User: What chemical problem does a binder face on the C-terminal domain-containing RimP protein from Actinomycetes, a ribosome maturation factor? The design is a 91-residue helical minibinder.

Target sequence: MGRPLTSEKHFRRARGRKVHLTLTDGSQLVGRVGETRGDTIRLVVRDDRNRDWTVRELALDEIAKAVVQVEFSPPAQRELELATTGGCAGTEAAT

Starting binder sequence: SNNEEEEEEIEEIVETYMPQLEKYFRKNPKHVAMVARKITGGKAKDIGEDMPIETQLKIMKRIVKKFMKDDEDALDKIQNAIIAAHAELNQ

In silico complex, binder last:
Amino acid sequence: MGRPLTSEKHFRRARGRKVHLTLTDGSQLVGRVGETRGDTIRLVVRDDRNRDWTVRELALDEIAKAVVQVEFSPPAQRELELATTGGCAGTEAAT
Amino acid sequence: SNNEEEEEEIEEIVETYMPQLEKYFRKNPKHVAMVARKITGGKAKDIGEDMPIETQLKIMKRIVKKFMKDDEDALDKIQNAIIAAHAELNQ
Repeated sequence: MGRPLTSEKHFRRARGRKVHLTLTDGSQLVGRVGETRGDTIRLVVRDDRNRDWTVRELALDEIAKAVVQVEFSPPAQRELELATTGGCAGTEAAT
Repeated sequence: SNNEEEEEEIEEIVETYMPQLEKYFRKNPKHVAMVARKITGGKAKDIGEDMPIETQLKIMKRIVKKFMKDDEDALDKIQNAIIAAHAELNQ
């Protein structure tokens, strides 16, 4: 019994890209794709209430539709850092 | 087969990404050839600014689909080309 590799690989190709998601409950979410971890993805989402970035983890089977968004400006550096590291603390201990 | 699943994934991305890209290019028709050259390393000589825009977009869709099959980083490179072309317009 195989997992839907199509969905996982889809998000790996979209890593670092902004996506518009429709979830299986019909709700919608926009964010920047981070690392995939087996059956989950990390999504960097703008929280307008806090004017800050948060990281959400979503199961692949919660996502009904994903559309990669065309962007015309580079991402904010802090947003990109969160998407690239998945919100983990830096690992610069070897410096 | 993994090959069929990969092709379906690429088609899904292309069918949802290209309409957005086409909308941008219709507003910025002079950028189509520029972006095509950036993502093909200068090999997209078939696109001319004198062509009807719909012909240019058809060629661009073919280029994008091929690039997606050939390069796992295609989306990143396409986005960088669009950003660079957009910045050039603002000079």

Expert: The site mixes a helix rich in basic residues, strands bearing valines, and loops with a phenylalanine and exposed backbone. A binder has to cover the greasy parts while accommodating the charged and polar groups beside them. All structures here are computed, and each outcome reflects a prediction model's rating of the interface rather than a measurement.

User: The starting design is the baseline, and changes are always to the binder. What does Ile47→Leu do, at a loop position with no steady hold on the target?

Expert: It is predicted to be harmless, and the baseline stays. Leucine also makes no lasting contact, so a similar side chain here probably matters little, although binder Glu9 stops resting on target Lys9.

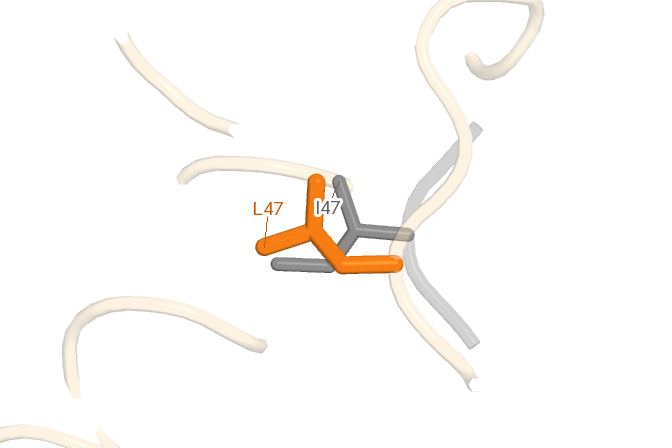
Ile47→Leu, with the old side chain gray and the new one orange; target residues, blue in these close-ups, are too distant to appear. These views use one predicted model apiece and draw its polar contacts as dashes; a bond that most other predictions lack is treated as absent in the text.

User: Tyr17, in helix 1, lies against the target's Val68 and Val70. What about Tyr17→Arg?

Expert: That variant ranks far worse, and the model cannot place it with confidence. An aromatic ring makes a good cover for valines, whereas arginine likely brings a charge onto a greasy patch of an already basic target.

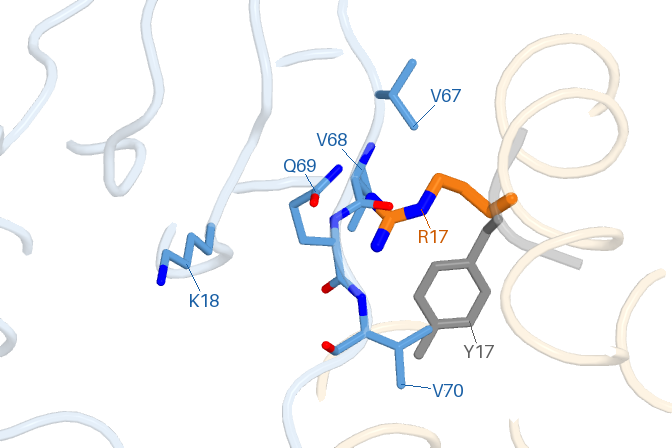
Tyr17→Arg, laid onto the baseline's pose, beside target Val67, Val68, Gln69 and Val70.

User: And Glu9→Arg + Ile13→Ala? In helix 1, Glu9 touches target Lys9 and forms a salt bridge with target Arg13, while Ile13 leans on the target's His10 and Arg13.

Expert: The pair underperforms badly in silico, leaving no reliable pose. Reversing the charge may repel the basic helix, and alanine may leave a gap against it, but their effects cannot be separated.

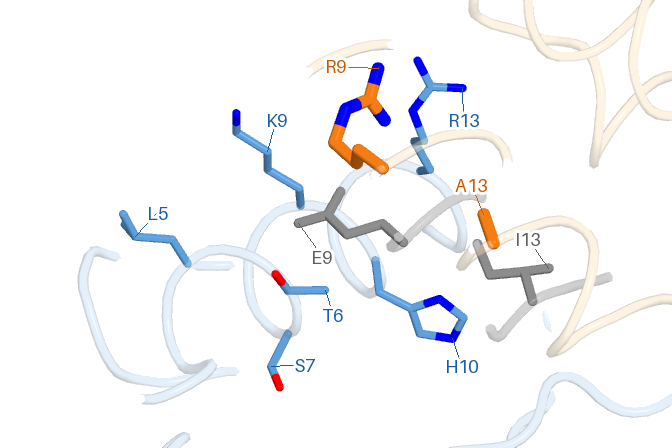
Glu9→Arg + Ile13→Ala near target Lys9, His10 and Arg13.

User: Thr16, also in helix 1, rests on target Val67. How does Thr16→Glu fare?

Expert: It ranks about level and is not kept. Glutamate still touches Val67 and reaches target Lys65, without forming a salt bridge, while binder Ile13 loses touch with target Arg13. The gain and loss may cancel.

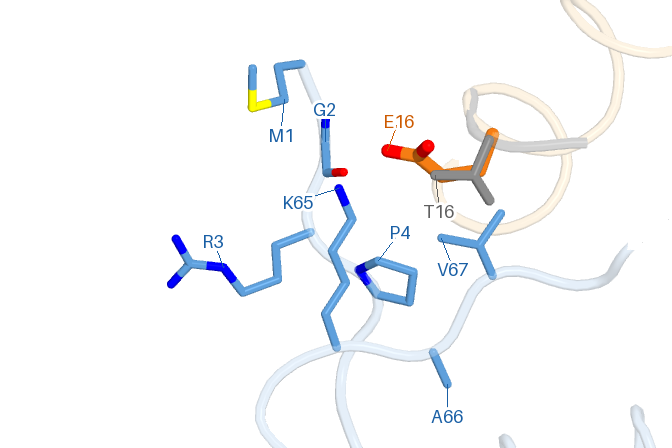
Thr16→Glu with target Lys65, Ala66 and Val67.

User: In helix 4, Gln79 sits against the target's Arg17, Val70 and Glu71, and hydrogen bonds to the Glu71 backbone. What happens with Gln79→Glu?

Expert: The change is predicted to be harmful, and the pose becomes uncertain. Glutamate has nearly the same shape, but it lacks the amide's hydrogen bond donor and would put a negative charge near Glu71. Either could outweigh any attraction to Arg17.

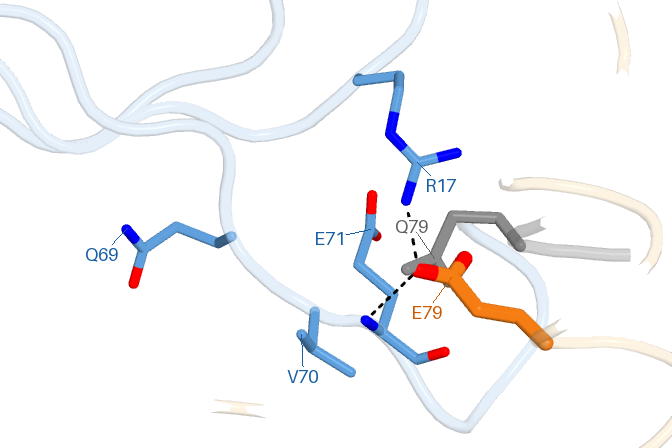
Gln79→Glu among target Arg17, Gln69, Val70 and Glu71.

User: What of Glu5→Arg + Leu21→Tyr in helix 1? Glu5 has no regular target contact, and Leu21 just grazes target Val70.

Expert: This variant is inferior by the score, with no trustworthy placement. Tyrosine might crowd the space beside Val70, or the added positive charge might be unwelcome. Neither change is tested alone.

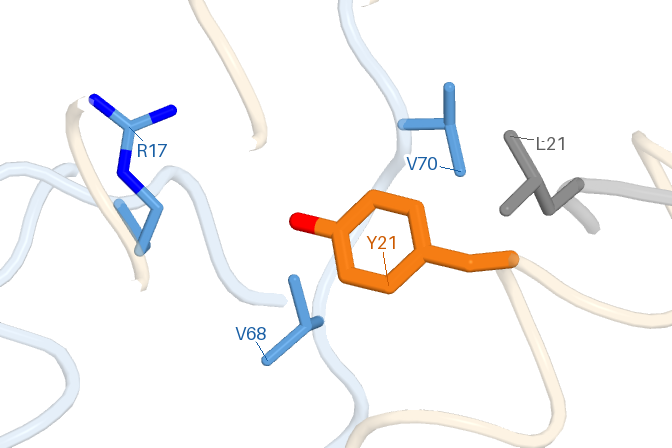
Leu21→Tyr beside target Arg17, Val68 and Val70.

User: Leu75, in helix 4, only brushes the target's Arg13, Ala14 and Val68. How does Leu75→Asp compare?

Expert: It ranks worse, and no dependable pose emerges. Despite its light contacts, leucine may fill a nonpolar space between the target's helix and strand, where a polar group would be costly to shield from water.

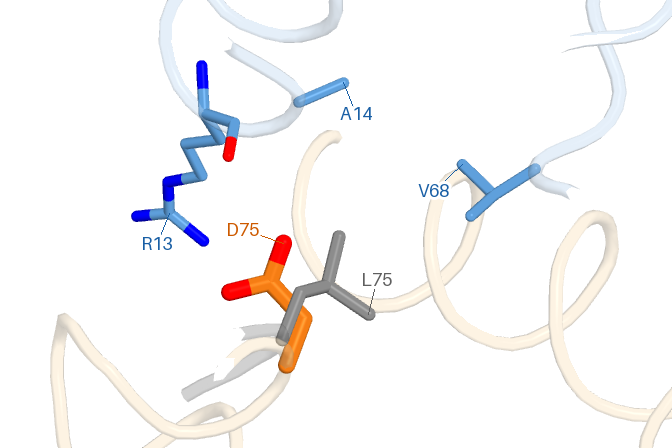
Leu75→Asp near target Arg13, Ala14 and Val68.

User: Further along helix 4, Ile82 presses on target Phe72. What does Ile82→Val do?

Expert: It outperforms the starting design in silico and becomes the baseline. Valine keeps the contact with Phe72 using one carbon fewer. The ring may settle more comfortably against it, though the contacts themselves show no difference.

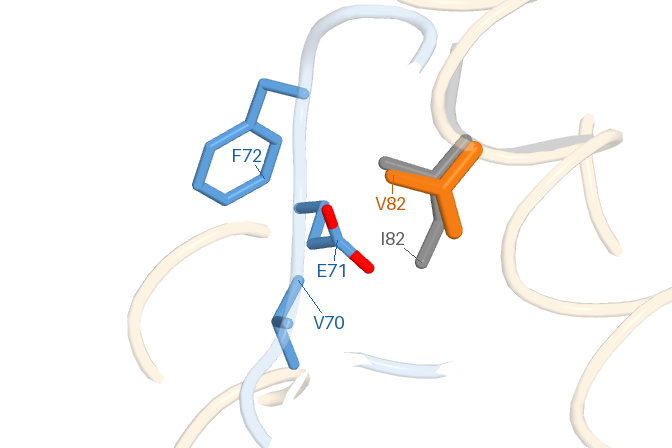
Ile82→Val with target Val70, Glu71 and Phe72.

User: Its neighbor Ile83 lies along the target loop from Glu71 through Phe72 and Ser73 to Pro74. What about Ile83→Arg?

Expert: The variant ranks far worse than the new baseline and cannot be positioned reliably. A compact hydrocarbon suits the phenylalanine and proline rings. A long, charged side chain probably gives up that fit, even with Glu71 nearby.

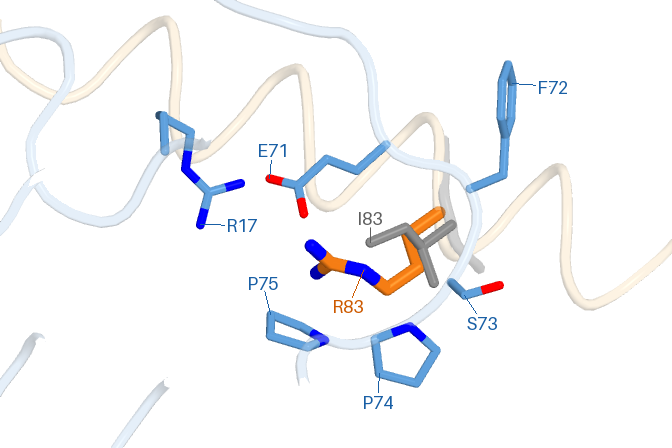
Ile83→Arg along target Glu71, Phe72, Ser73 and Pro74.

User: In this baseline, Leu75 lightly touches the target's Arg13, Ala14, Arg17 and Val68. How does Leu75→Gln turn out?

Expert: It is predicted to be very harmful. Glutamine rests on Val68 alone, and binder His86 comes away from target Phe72. Since both a neutral amide and aspartate lose ground here, the likely trouble is replacing a hydrophobic side chain with a polar one.

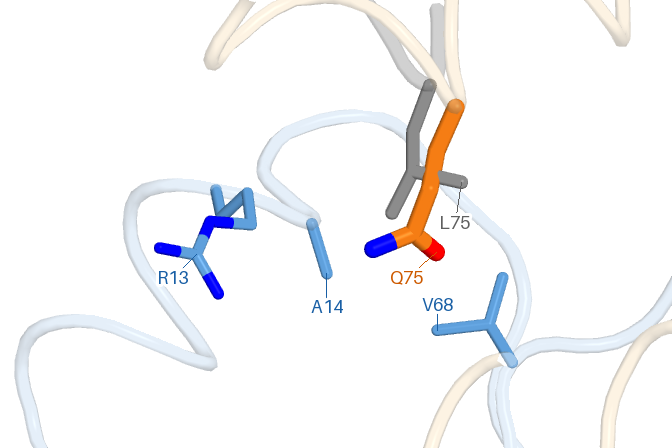
Leu75→Gln near target Arg13, Ala14 and Val68.

User: Binder Glu9 now hydrogen bonds to target Ser7. What is the effect of Glu9→Tyr?

Expert: It underperforms in silico. Tyrosine spreads over the target's Leu5, His10 and Arg13, and binder Leu75 settles onto target Arg17. However, binder Ile10 and Ile13 lose their hold on the target helix, so the ring seems to gain contacts at its neighbors' expense.

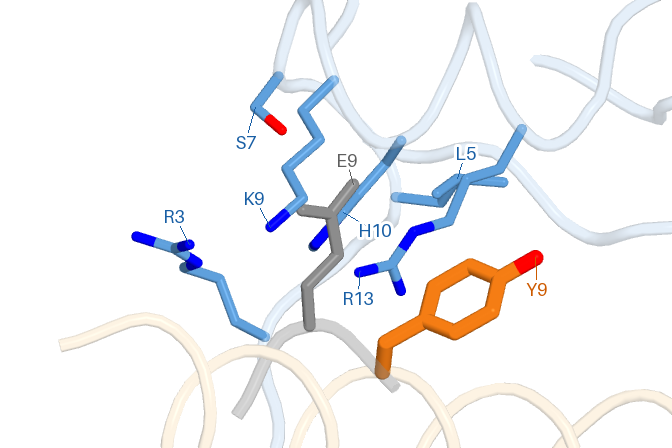
Glu9→Tyr among target Leu5, Ser7, His10 and Arg13.

User: And Glu9→Leu, replacing that same partner of target Ser7?

Expert: The ranking is essentially unchanged, so Glu9 stays. Leucine lies against the target's Lys9 and His10 without costing contacts elsewhere. This suggests that the hydrogen bond is dispensable and that tyrosine's problem is its bulk.

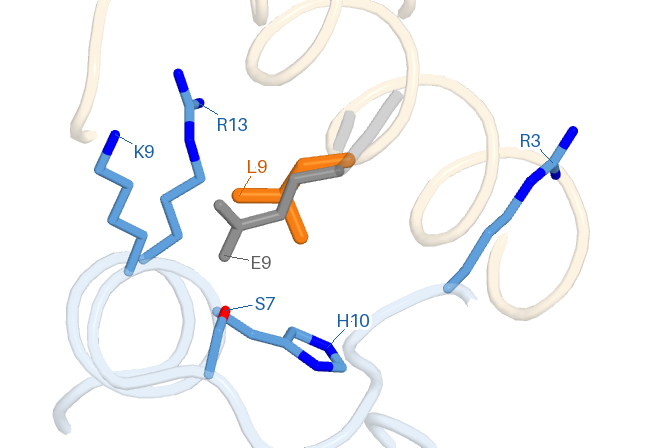
Glu9→Leu beside target Ser7, Lys9 and His10.

User: Met68, in helix 3, hydrogen bonds through its backbone to target Arg13. What does Met68→Trp do?

Expert: It is inferior by the score. Tryptophan keeps the backbone bond and leans on Arg13, and binder Leu75 gains contact with target Arg17. But binder Ile13 parts from Arg13, and binder Glu9 loses its bond to target Ser7. The large ring may disturb how helix 1 sits.

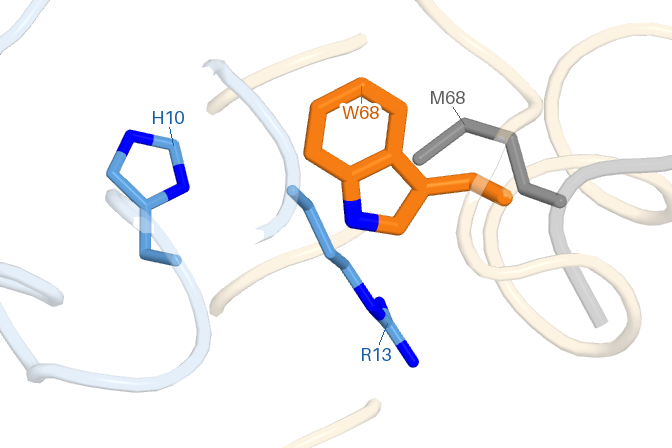
Met68→Trp with target His10 and Arg13.

User: Tyr24, in helix 1, lies against target Phe72. What about Tyr24→Met?

Expert: That ranks worse. Methionine still reaches Phe72, and binder Leu75 gains contact with target Arg13, so lost contacts do not explain it. A flat, rigid ring may simply support phenylalanine better than a flexible chain does.

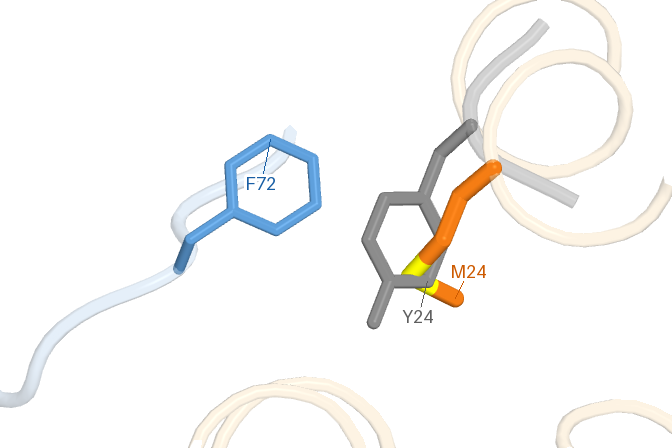
Tyr24→Met next to target Phe72.

User: How does Gln79→Asn fare, given that glutamine touches the target's Arg17, Val70 and Glu71 and bonds to the Glu71 backbone?

Expert: It is superior by the score and joins Val82 in the baseline. Asparagine preserves all those interactions with a shorter side chain, which may hold the amide in place more easily. Together with the glutamate result, this points to a preference for a neutral hydrogen bond donor.

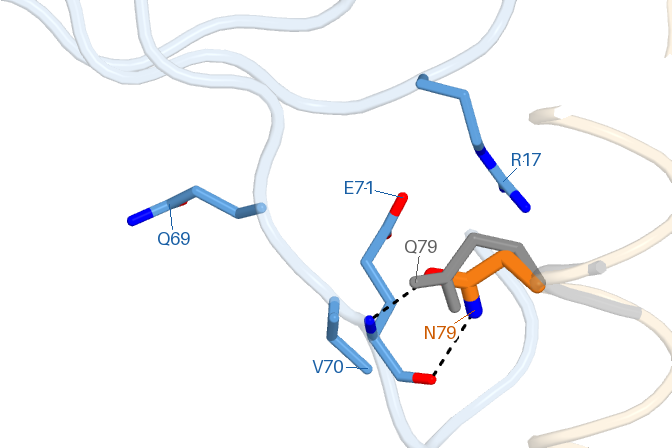
Gln79→Asn among target Arg17, Gln69, Val70 and Glu71.

User: What about Ile13→Met + Met68→Glu? Ile13 rests on the target's His10 and Arg13, and Met68 has its backbone bond to that arginine.

Expert: The pair is predicted to be helpful, and both changes enter the baseline. Met13 keeps isoleucine's partners and extends to target Ala14. Glu68 retains the backbone bond and adds a salt bridge to Arg13.

Contacts shift along helix 1 as well. Binder Glu15 touches target Arg3 and forms a backbone-to-backbone hydrogen bond with it, and binder Thr16 meets target Leu5. Meanwhile, binder Glu6 gives up its salt bridge to Arg13, and binder Tyr17 leaves target Val70. Fuller packing and the new charge pairing are both plausible causes, and neither change can take the credit alone.

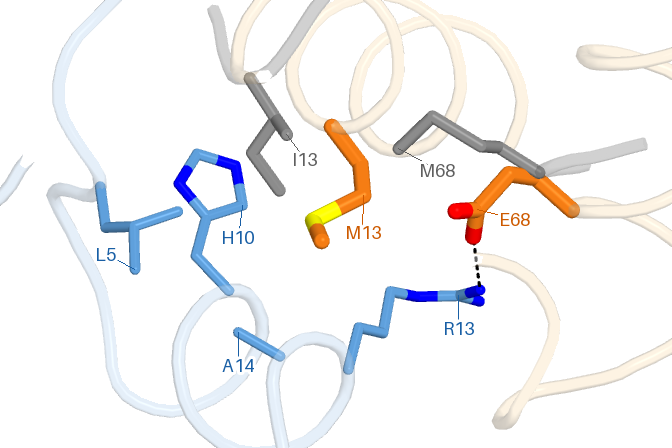
Ile13→Met + Met68→Glu with target Leu5, His10, Arg13 and Ala14.

User: And Pro19→Lys + Asp76→Asn? Pro19 in helix 1 touches target Gly2, and Asp76 in helix 4 lies against target Arg17 in a salt bridge.

Expert: This variant underperforms the baseline in silico. Lys19 finds no steady partner. Asn76 still touches Arg17 and hydrogen bonds to it and to the target's Arg15 backbone, but the salt bridge is gone. Binder Glu9 and Ile10 gain contacts around the target helix, while binder Glu15 and Thr16 release the target's Arg3 and Leu5. The cost could come from the loosened N-terminal segment, the lost charge pairing, or both.

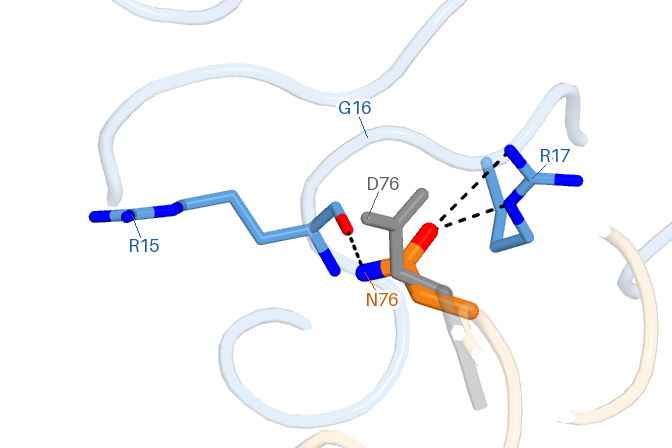
Asp76→Asn beside target Arg15, Gly16 and Arg17.

User: Glu4, near the start of helix 1, makes no lasting contact with the target. What does Glu4→Pro do?

Expert: It leaves the ranking about the same and is not adopted. Proline makes no steady contact either, and a helix's first turn often tolerates it.

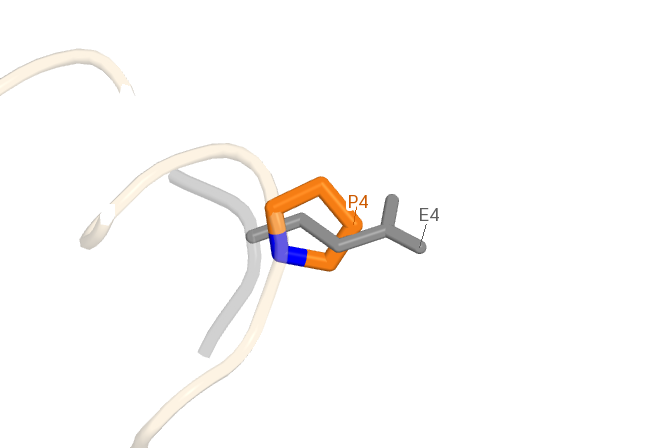
Glu4→Pro, with no target residue near enough to be drawn.

User: Which design comes out best overall?

Expert: The one carrying Ile13→Met + Met68→Glu + Gln79→Asn + Ile82→Val. It ranks far better than the starting design, and its interface is predicted with confidence.

Final sequence: SNNEEEEEEIEEMVETYMPQLEKYFRKNPKHVAMVARKITGGKAKDIGEDMPIETQLKIMKRIVKKFEKDDEDALDKINNAVIAAHAELNQ

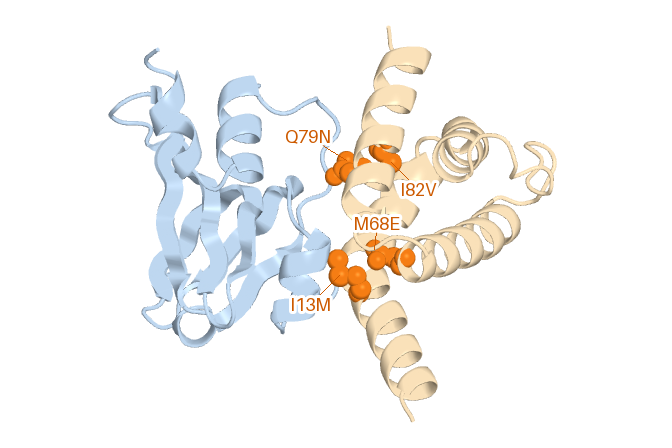
The whole final complex, with the target pale blue, the binder pale orange and the side chains that differ from the start as orange spheres.

User: So what does this target want from a binder?

Expert: The predictions favor a nonpolar center with polar partners around it. On the binder, Tyr17, Leu21 and Leu75 cover the patch around the target's Val68 and Val70. Binder Tyr24, Val82, Ile83 and His86 surround target Phe72, with tyrosine preferred to methionine at 24 and valine to isoleucine at 82.

Neutral amides suit the exposed target backbone. Binder Asn79 bonds to Glu71, and binder Gln20, which is never varied, bonds to Val68 and Val70. Acidic side chains meet the target's arginines, with Glu68 at Arg13, Glu72 at Arg12 and Asp76 at Arg17, though none of these pairings is tested in isolation. Binder Met13 lies along the target helix, and binder Glu15, Thr16 and Pro19 hold the N-terminal segment.

The predictions disfavor arginine at binder positions 17 and 83, polar residues at 75, an acid at 79, and large rings at 9 and 68. Positions 4 and 47 tolerate the changes tried but gain nothing from them.